Antibody Fv variants against 7,8-dihydroneopterin aldolase

Target, 7,8-dihydroneopterin aldolase from Gammaproteobacteria: MFWSSSVATIFIEQLCVETLIGIHDWERKVPQALYFDIEAEADISAAAKSDSIDDALNYTAMAEAIEQFVYESKRLLLESLVQDLAAYLLKQFTAVQNLQITVRKPQAIAAADCAGIRVQVSRN

Starting Fv, with heavy (HC) and light (LC) chains each numbered sequentially: VH: EVQLVESGGGLVKPGGSLRLSCAASGFTISNYRMNWVRQAPGKGLEWVSSISRYRGWTYYPDSLKGRFTISRDSAKNSLYLQMNSLRADDTAVYYCARGPLYINRRTVGVLQYWGQGTLVTVSS VL: QPVLTQPPSVSGAPGQRITISCTGSSSNTRRQGHVHWYQQLPGTAPKLLIYGDNKRASGVPDRFSGSKSGTSASLAITGLQAEDEADYYCQSADGGVAGILTFGTGTKVTVL

Computed backbone of the complex, before any changes:
Amino acid sequence: MFWSSSVATIFIEQLCVETLIGIHDWERKVPQALYFDIEAEADISAAAKSDSIDDALNYTAMAEAIEQFVYESKRLLLESLVQDLAAYLLKQFTAVQNLQITVRKPQAIAAADCAGIRVQVSRN
Amino acid sequence: EVQLVESGGGLVKPGGSLRLSCAASGFTISNYRMNWVRQAPGKGLEWVSSISRYRGWTYYPDSLKGRFTISRDSAKNSLYLQMNSLRADDTAVYYCARGPLYINRRTVGVLQYWGQGTLVTVSS
Amino acid sequence: QPVLTQPPSVSGAPGQRITISCTGSSSNTRRQGHVHWYQQLPGTAPKLLIYGDNKRASGVPDRFSGSKSGTSASLAITGLQAEDEADYYCQSADGGVAGILTFGTGTKVTVL
């Protein structure tokens, strides 16, 4: 009873990763900073019961996976990047049931603080 | 213990070239953003160049592009600044500086550790 | 060209509170990253004091604090001590191209 279905959100705020993104000529030459918010809903029951560091370090491994995926990306569109990143993270982190990714691109619109895309995906 | 030790400064004539080195210890240089910052005698700090971690994207102010080149050598755990076509106003103490291990929107651009500096004098 | 403007000098008596402003243009605020602060004692390399507008670096006393409002950031020193006599610089990265940095014009703090 029954907090025993211990679903928690593991989150990462404003992770900065530089990559080539966008279609304009300058964007193909100059890496831009992208800022990622991740919210991953997972059953934490194993970590809560085991008190194991292996179960507790998912957010560190997730941040490293995001950095590697985004650093290697040569995608033109932010939509493609974030869609493929979401699929990649669900594949790599099987405990995650629901995943929300927000990516912000500060230089997308001069009159705005940023523009960005938010996706939410669930495991089938 | 993190240490950064610059070397290679000295007297050089206008139009000449000089290569600065920064030996890093206590960390692996390619895992961090590295920077060169200079300070002319009696003047403020001026950013000279950055190199991103992992992929090594390089950045320069427009005024220095084409004359200065930042690079690193992971085998020697060292950062370099190649300076060409030197002018009298390039006279300064040149500092090597390292960014933080964890990068997010709040820590991007932070220069956490600094070397002692090496003096470059450009004079006839 | 982007500029972070600081007063050239600020002075105070021991025990007093002083503040140092760091001001960018309004268009730079939308692209400007968070503001970091450095202390440079005479004849030495700069040392990180404050990062992310208001976070103290390891080992920095509580009497140093930072804040940011709009286009202006501020470093405050309370309980001013003789050893605080130094040059102080604000700095930020470009919000879109994180590898591009800008230092403030610098402020000399004198303890009377």

All structures and effects on binding described here are inferred by computation, not measured.

(1) With the starting Fv as the template, the edits are HC W57→T and LC G96→W. The tryptophan, in CDR-H2, rests against target E18, T19 and P31, while the glycine, in CDR-L3, shares a backbone hydrogen bond with target A33. The variant is expected to be a much weaker binder. Its placement on the target is uncertain, so lost aromatic packing and crowding by the new tryptophan are only possible causes.

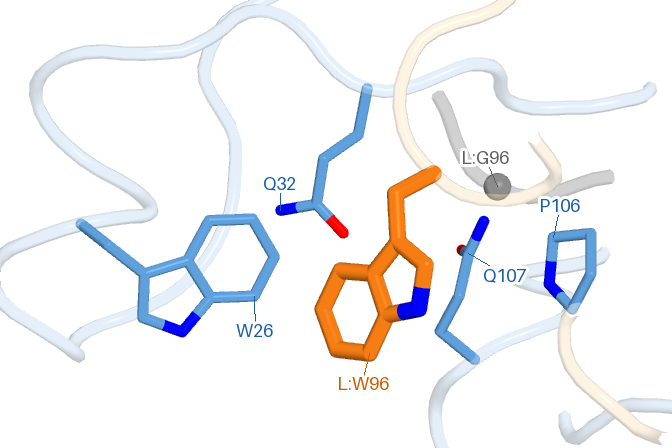
LC G96→W, with the old residue in gray, the new in orange and target W26, Q32, P106 and Q107 in blue. In every panel, a dashed line is a polar contact in that particular model; the text follows the consensus of the predictions, so the two can differ.

(2) HC R105→K alters a CDR-H3 residue that pairs with the backbone of target Q14 and lies against Q14 and Y35. Predicted binding is essentially unchanged, and the template stays. Lysine keeps these contacts, probably because it too offers a long aliphatic stem and a positive tip.

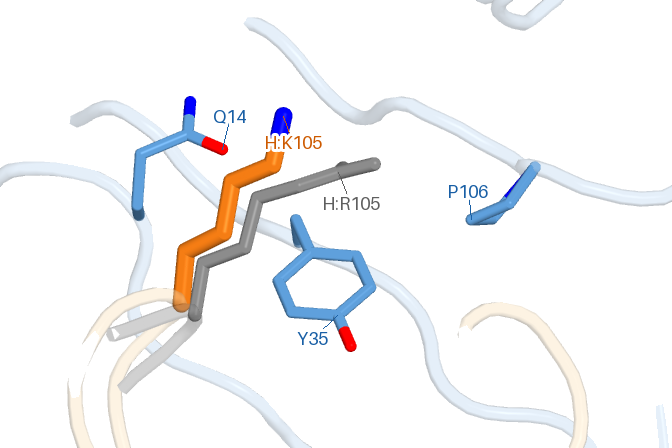
HC R105→K beside target Q14, Y35 and P106.

(3) HC Y59→R replaces a CDR-H2 tyrosine hydrogen-bonded to target E18, and HC R105→A shortens the side chain lying along target Q14 and Y35. The pair is predicted to destabilize the complex. No reliable bound model emerges; losing either the tyrosine's bond or the arginine's packing could be responsible.

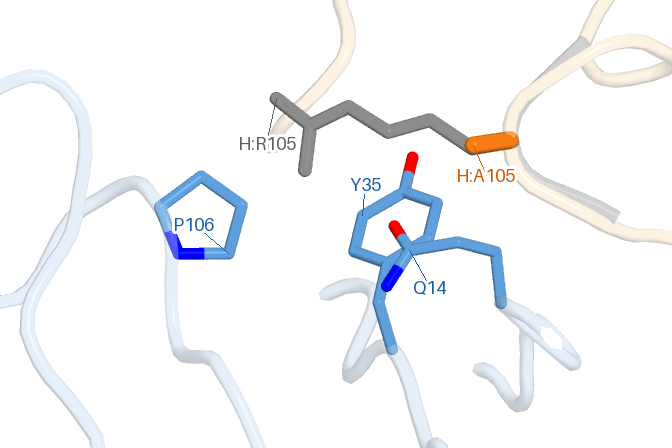
HC R105→A with target Q14, Y35 and P106.

(4) This variant combines HC W57→Y, at the contact with target E18, T19 and P31, and LC A98→K, where a CDR-L3 alanine also touches E18. It is far inferior by the score. The new contacts cannot be assigned with confidence. Although lysine complements glutamate in charge, it may not fit the alanine's space, and tyrosine may cover the patch less well than tryptophan.

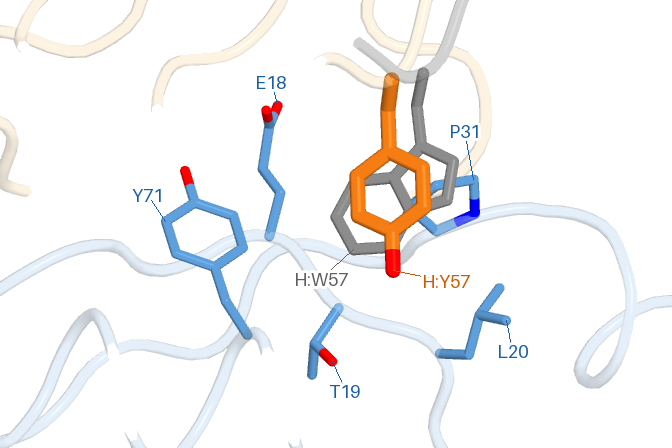
HC W57→Y facing target E18, T19, L20, P31 and Y71.

(5) HC I103→L changes a CDR-H3 residue that touches target C16 and bonds to it backbone to backbone. The edit is expected neither to help nor to hurt, and is not kept. Leucine preserves both interactions, as seems reasonable for an isomer. Contacts gained elsewhere, including a hydrogen bond from HC Y102 to target E64, may offset the separation of LC R30 from target A111.

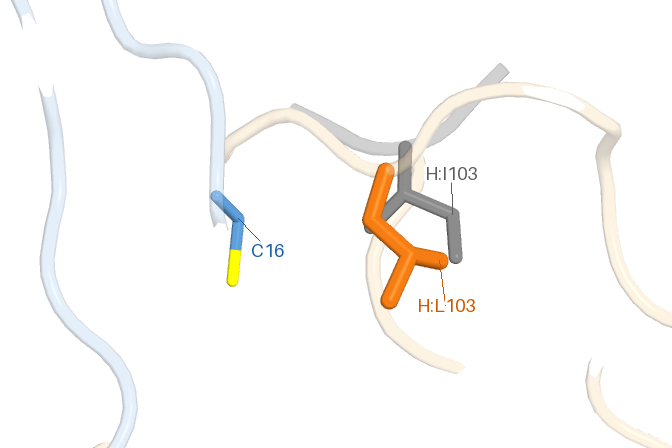
HC I103→L next to target C16.

(6) HC R33→P replaces the CDR-H1 arginine salt-bridged to target E18, while HC R105→F alters the contact with target Q14 and Y35. Together they are expected to hurt. The bound geometry is unresolved, but proline cannot form the salt bridge and may distort the loop; the phenylalanine's share is unknown.

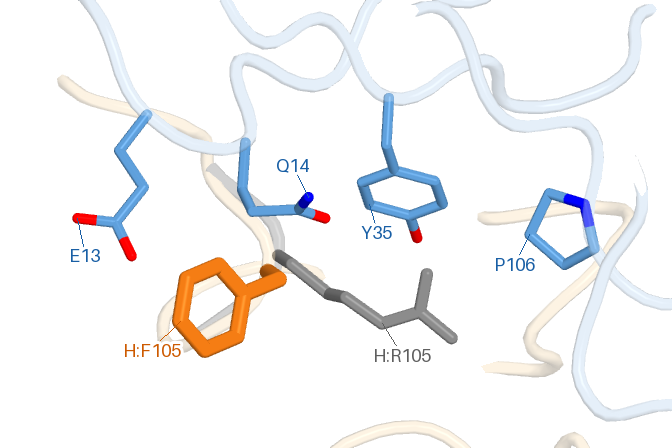
HC R105→F among target E13, Q14, Y35 and P106.

(7) HC R105→T, again at target Q14 and Y35, accompanies LC R31→M, at a CDR-L1 position with no persistent target contact. A weaker binder is expected. The complex is not modelled reliably. Threonine may be too short to reproduce the arginine's packing, although the methionine cannot be excluded as the cause.

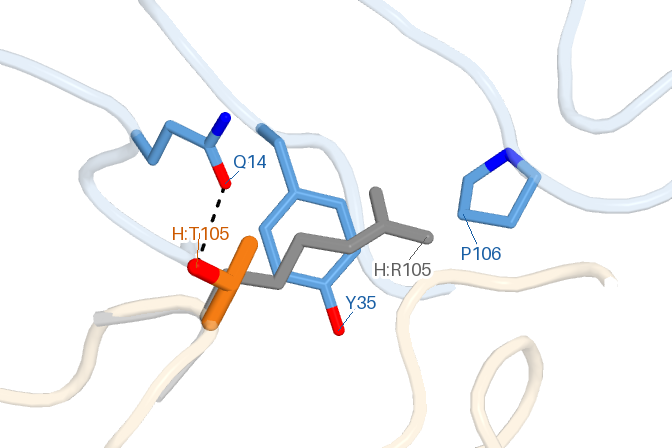
HC R105→T near target Q14, Y35 and P106.

(8) LC G95→L adds a side chain where CDR-L3 only grazes target A33, Y35 and P106. The edit is predicted to stabilize the complex greatly, and this variant becomes the template. Leucine sits against target P106, and its backbone hydrogen-bonds to target Y35. It probably fills a nonpolar space that glycine leaves empty, and may also steady the loop.

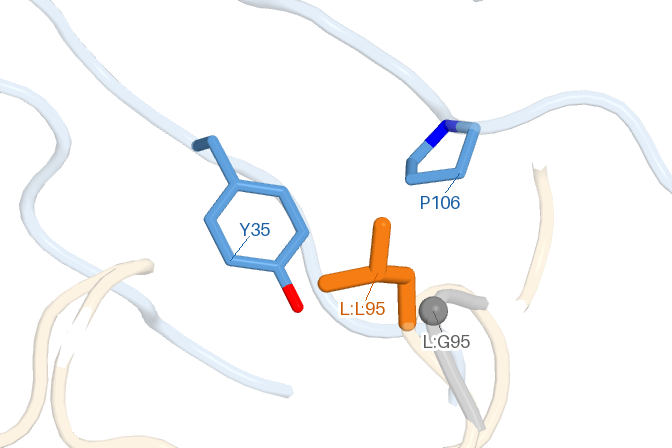
LC G95→L with target Y35 and P106.

(9) HC W57→Y is now made alone, replacing the indole that covers target E18, T19 and P31. By the score, the variant is inferior to the new template. Tyrosine retains only the P31 contact, suggesting that its smaller, hydroxyl-bearing ring settles poorly on this patch.

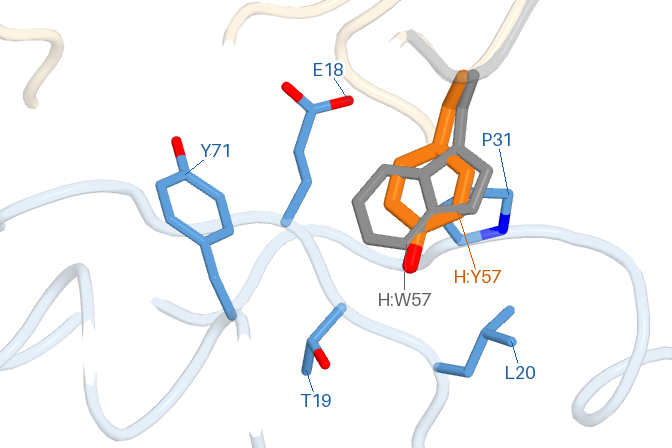
HC W57→Y beside target E18, T19, L20, P31 and Y71.

(10) LC G96→S modifies the glycine whose backbone pairs with target A33. The variant is level with the template by the score and is not adopted. The hydrogen bond persists, presumably because it needs only main-chain atoms and serine is small enough to fit.

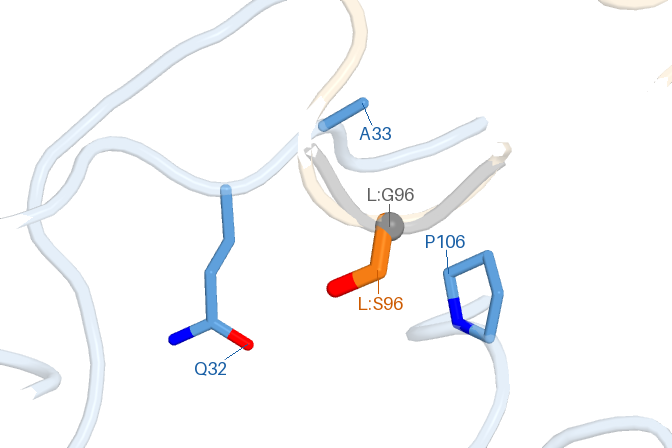
LC G96→S near target Q32, A33 and P106.

(11) HC R55→I, in CDR-H2, and LC R31→N replace arginines that in this template merely brush target Y71 and Q107, respectively. No appreciable change in binding is predicted, so the template stands. Isoleucine leans on Y71, and asparagine touches and hydrogen-bonds to Q107. LC R30 loses contact with target A112, which may cancel these gains.

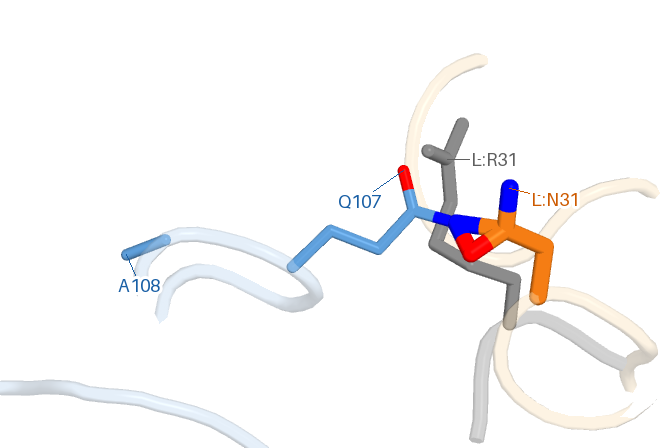
LC R31→N beside target Q107 and A108.

(12) HC R53→K alters the CDR-H2 salt bridge to target E67, and LC V97→I enlarges a CDR-L3 residue touching target V30. The variant is expected to be a stronger binder, and both edits enter the template. Lysine keeps the salt bridge and isoleucine the V30 contact, so the contacts neither explain the gain nor show which edit supplies it.

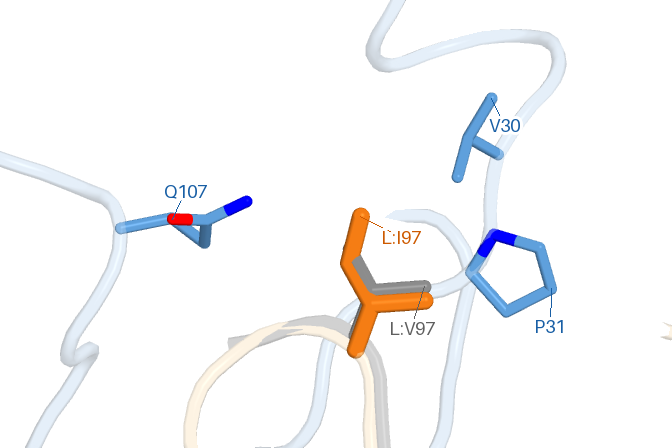
LC V97→I with target V30, P31 and Q107.

(13) The edits are HC W57→F and, in CDR-H3, HC Y102→F. In the template, the tryptophan contacts target E18, T19, P31 and Y71, and the tyrosine meets target L15, A63 and E67. The variant is superior by the score and becomes the template. Both rings keep those partners, HC F57 adding target L20 and HC F102 adding target T60 and E64. Elsewhere, HC R55 gains a hydrogen bond to the backbone of target S73, HC Y54 loses one to target E67, and LC L95 leaves target P106. Wholly nonpolar rings may seat better here, though neither edit can be credited separately.

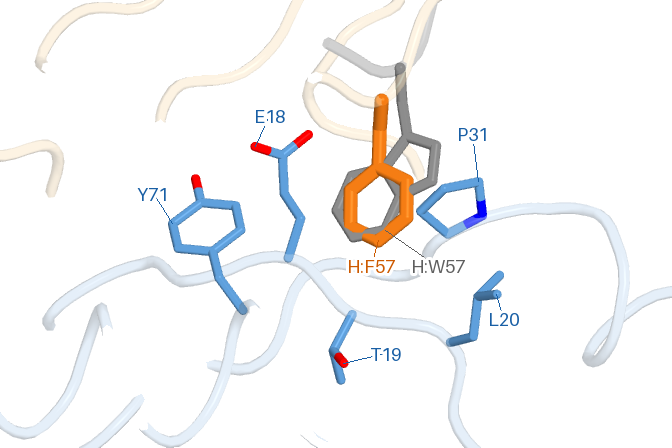
HC W57→F facing target E18, T19, L20, P31 and Y71.

(14) HC F102→A removes the ring spanning target L15 and the helical T60, A63, E64 and E67, while LC R31→K replaces an arginine now hydrogen-bonded to target Q107. Predicted stability is about the same, and neither edit is retained. Alanine makes no lasting contact, whereas lysine bonds to the backbone of target P106, I109 and A112. Those bonds may compensate, or the ring may matter less than its contacts suggest.

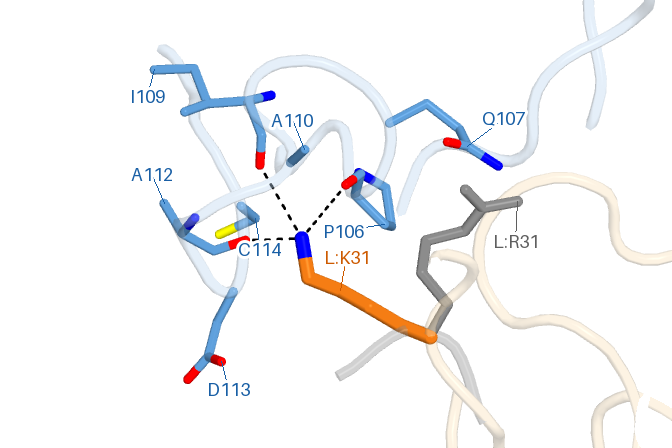
LC R31→K near target P106, Q107, I109, A112 and their neighbours.

(15) HC F57→R puts a charged side chain in place of the ring covering target E18, T19, L20, P31 and Y71. The edit is expected to hurt severely and is dropped. Arginine hydrogen-bonds to the backbone of E18 and Y71 but packs against only P31 and Y71. HC R55 trades its bonds to the backbone of target Y71 and S73 for a salt bridge with target E72. The added polar contacts apparently cannot replace broad nonpolar packing.

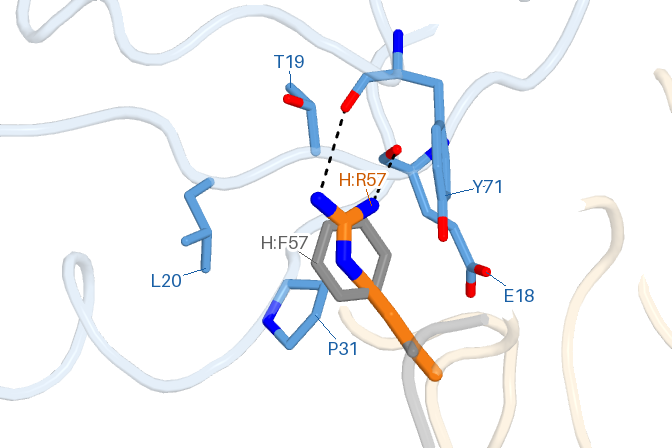
HC F57→R with target E18, T19, L20, P31 and Y71.

The best design overall is variant 13, which carries HC R53→K, W57→F and Y102→F with LC G95→L and V97→I. It is expected to be a much stronger binder than the starting Fv, and its interface is modelled with confidence.

Final Fv: VH: EVQLVESGGGLVKPGGSLRLSCAASGFTISNYRMNWVRQAPGKGLEWVSSISKYRGFTYYPDSLKGRFTISRDSAKNSLYLQMNSLRADDTAVYYCARGPLFINRRTVGVLQYWGQGTLVTVSS VL: QPVLTQPPSVSGAPGQRITISCTGSSSNTRRQGHVHWYQQLPGTAPKLLIYGDNKRASGVPDRFSGSKSGTSASLAITGLQAEDEADYYCQSADLGIAGILTFGTGTKVTVL

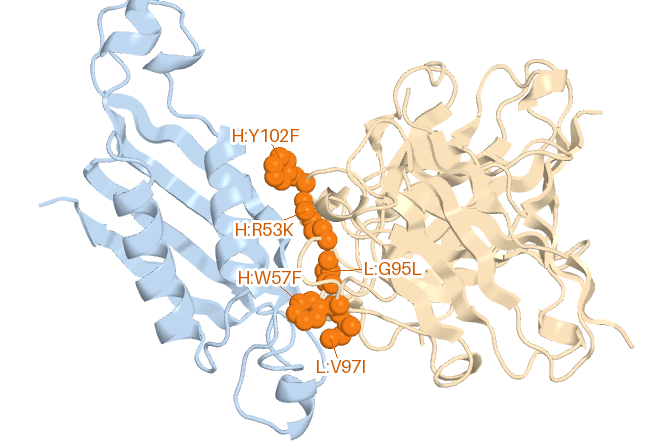
The final complex, with the target in pale blue, the Fv in pale orange and side chains that differ from the start as orange spheres.

Against this target, the predictions most clearly favor leucine over glycine at LC 95, near target Y35 and P106, and a hydrophobic aromatic ring, phenylalanine or tryptophan, at HC 57 over target E18, T19 and P31. Lysine at HC 53, opposite target E67, and isoleucine at LC 97, on target V30, are favored as a pair. Phenylalanine at HC 102 contacts the target broadly, but its own contribution is uncertain.

The favored designs also keep HC R33, HC Y59 and LC A98 around target E18, and backbone hydrogen bonds from HC 103, HC 105 and LC 96 to target C16, Q14 and A33. Those three binder positions respectively accept isoleucine or leucine, arginine or lysine, and glycine or serine. The predictions argue against tyrosine or arginine at HC 57. On the weaker evidence of paired edits, they also disfavor threonine there, bulky residues at LC 96 or 98, loss of the polar partners of target E18, and short or aromatic side chains at HC 105.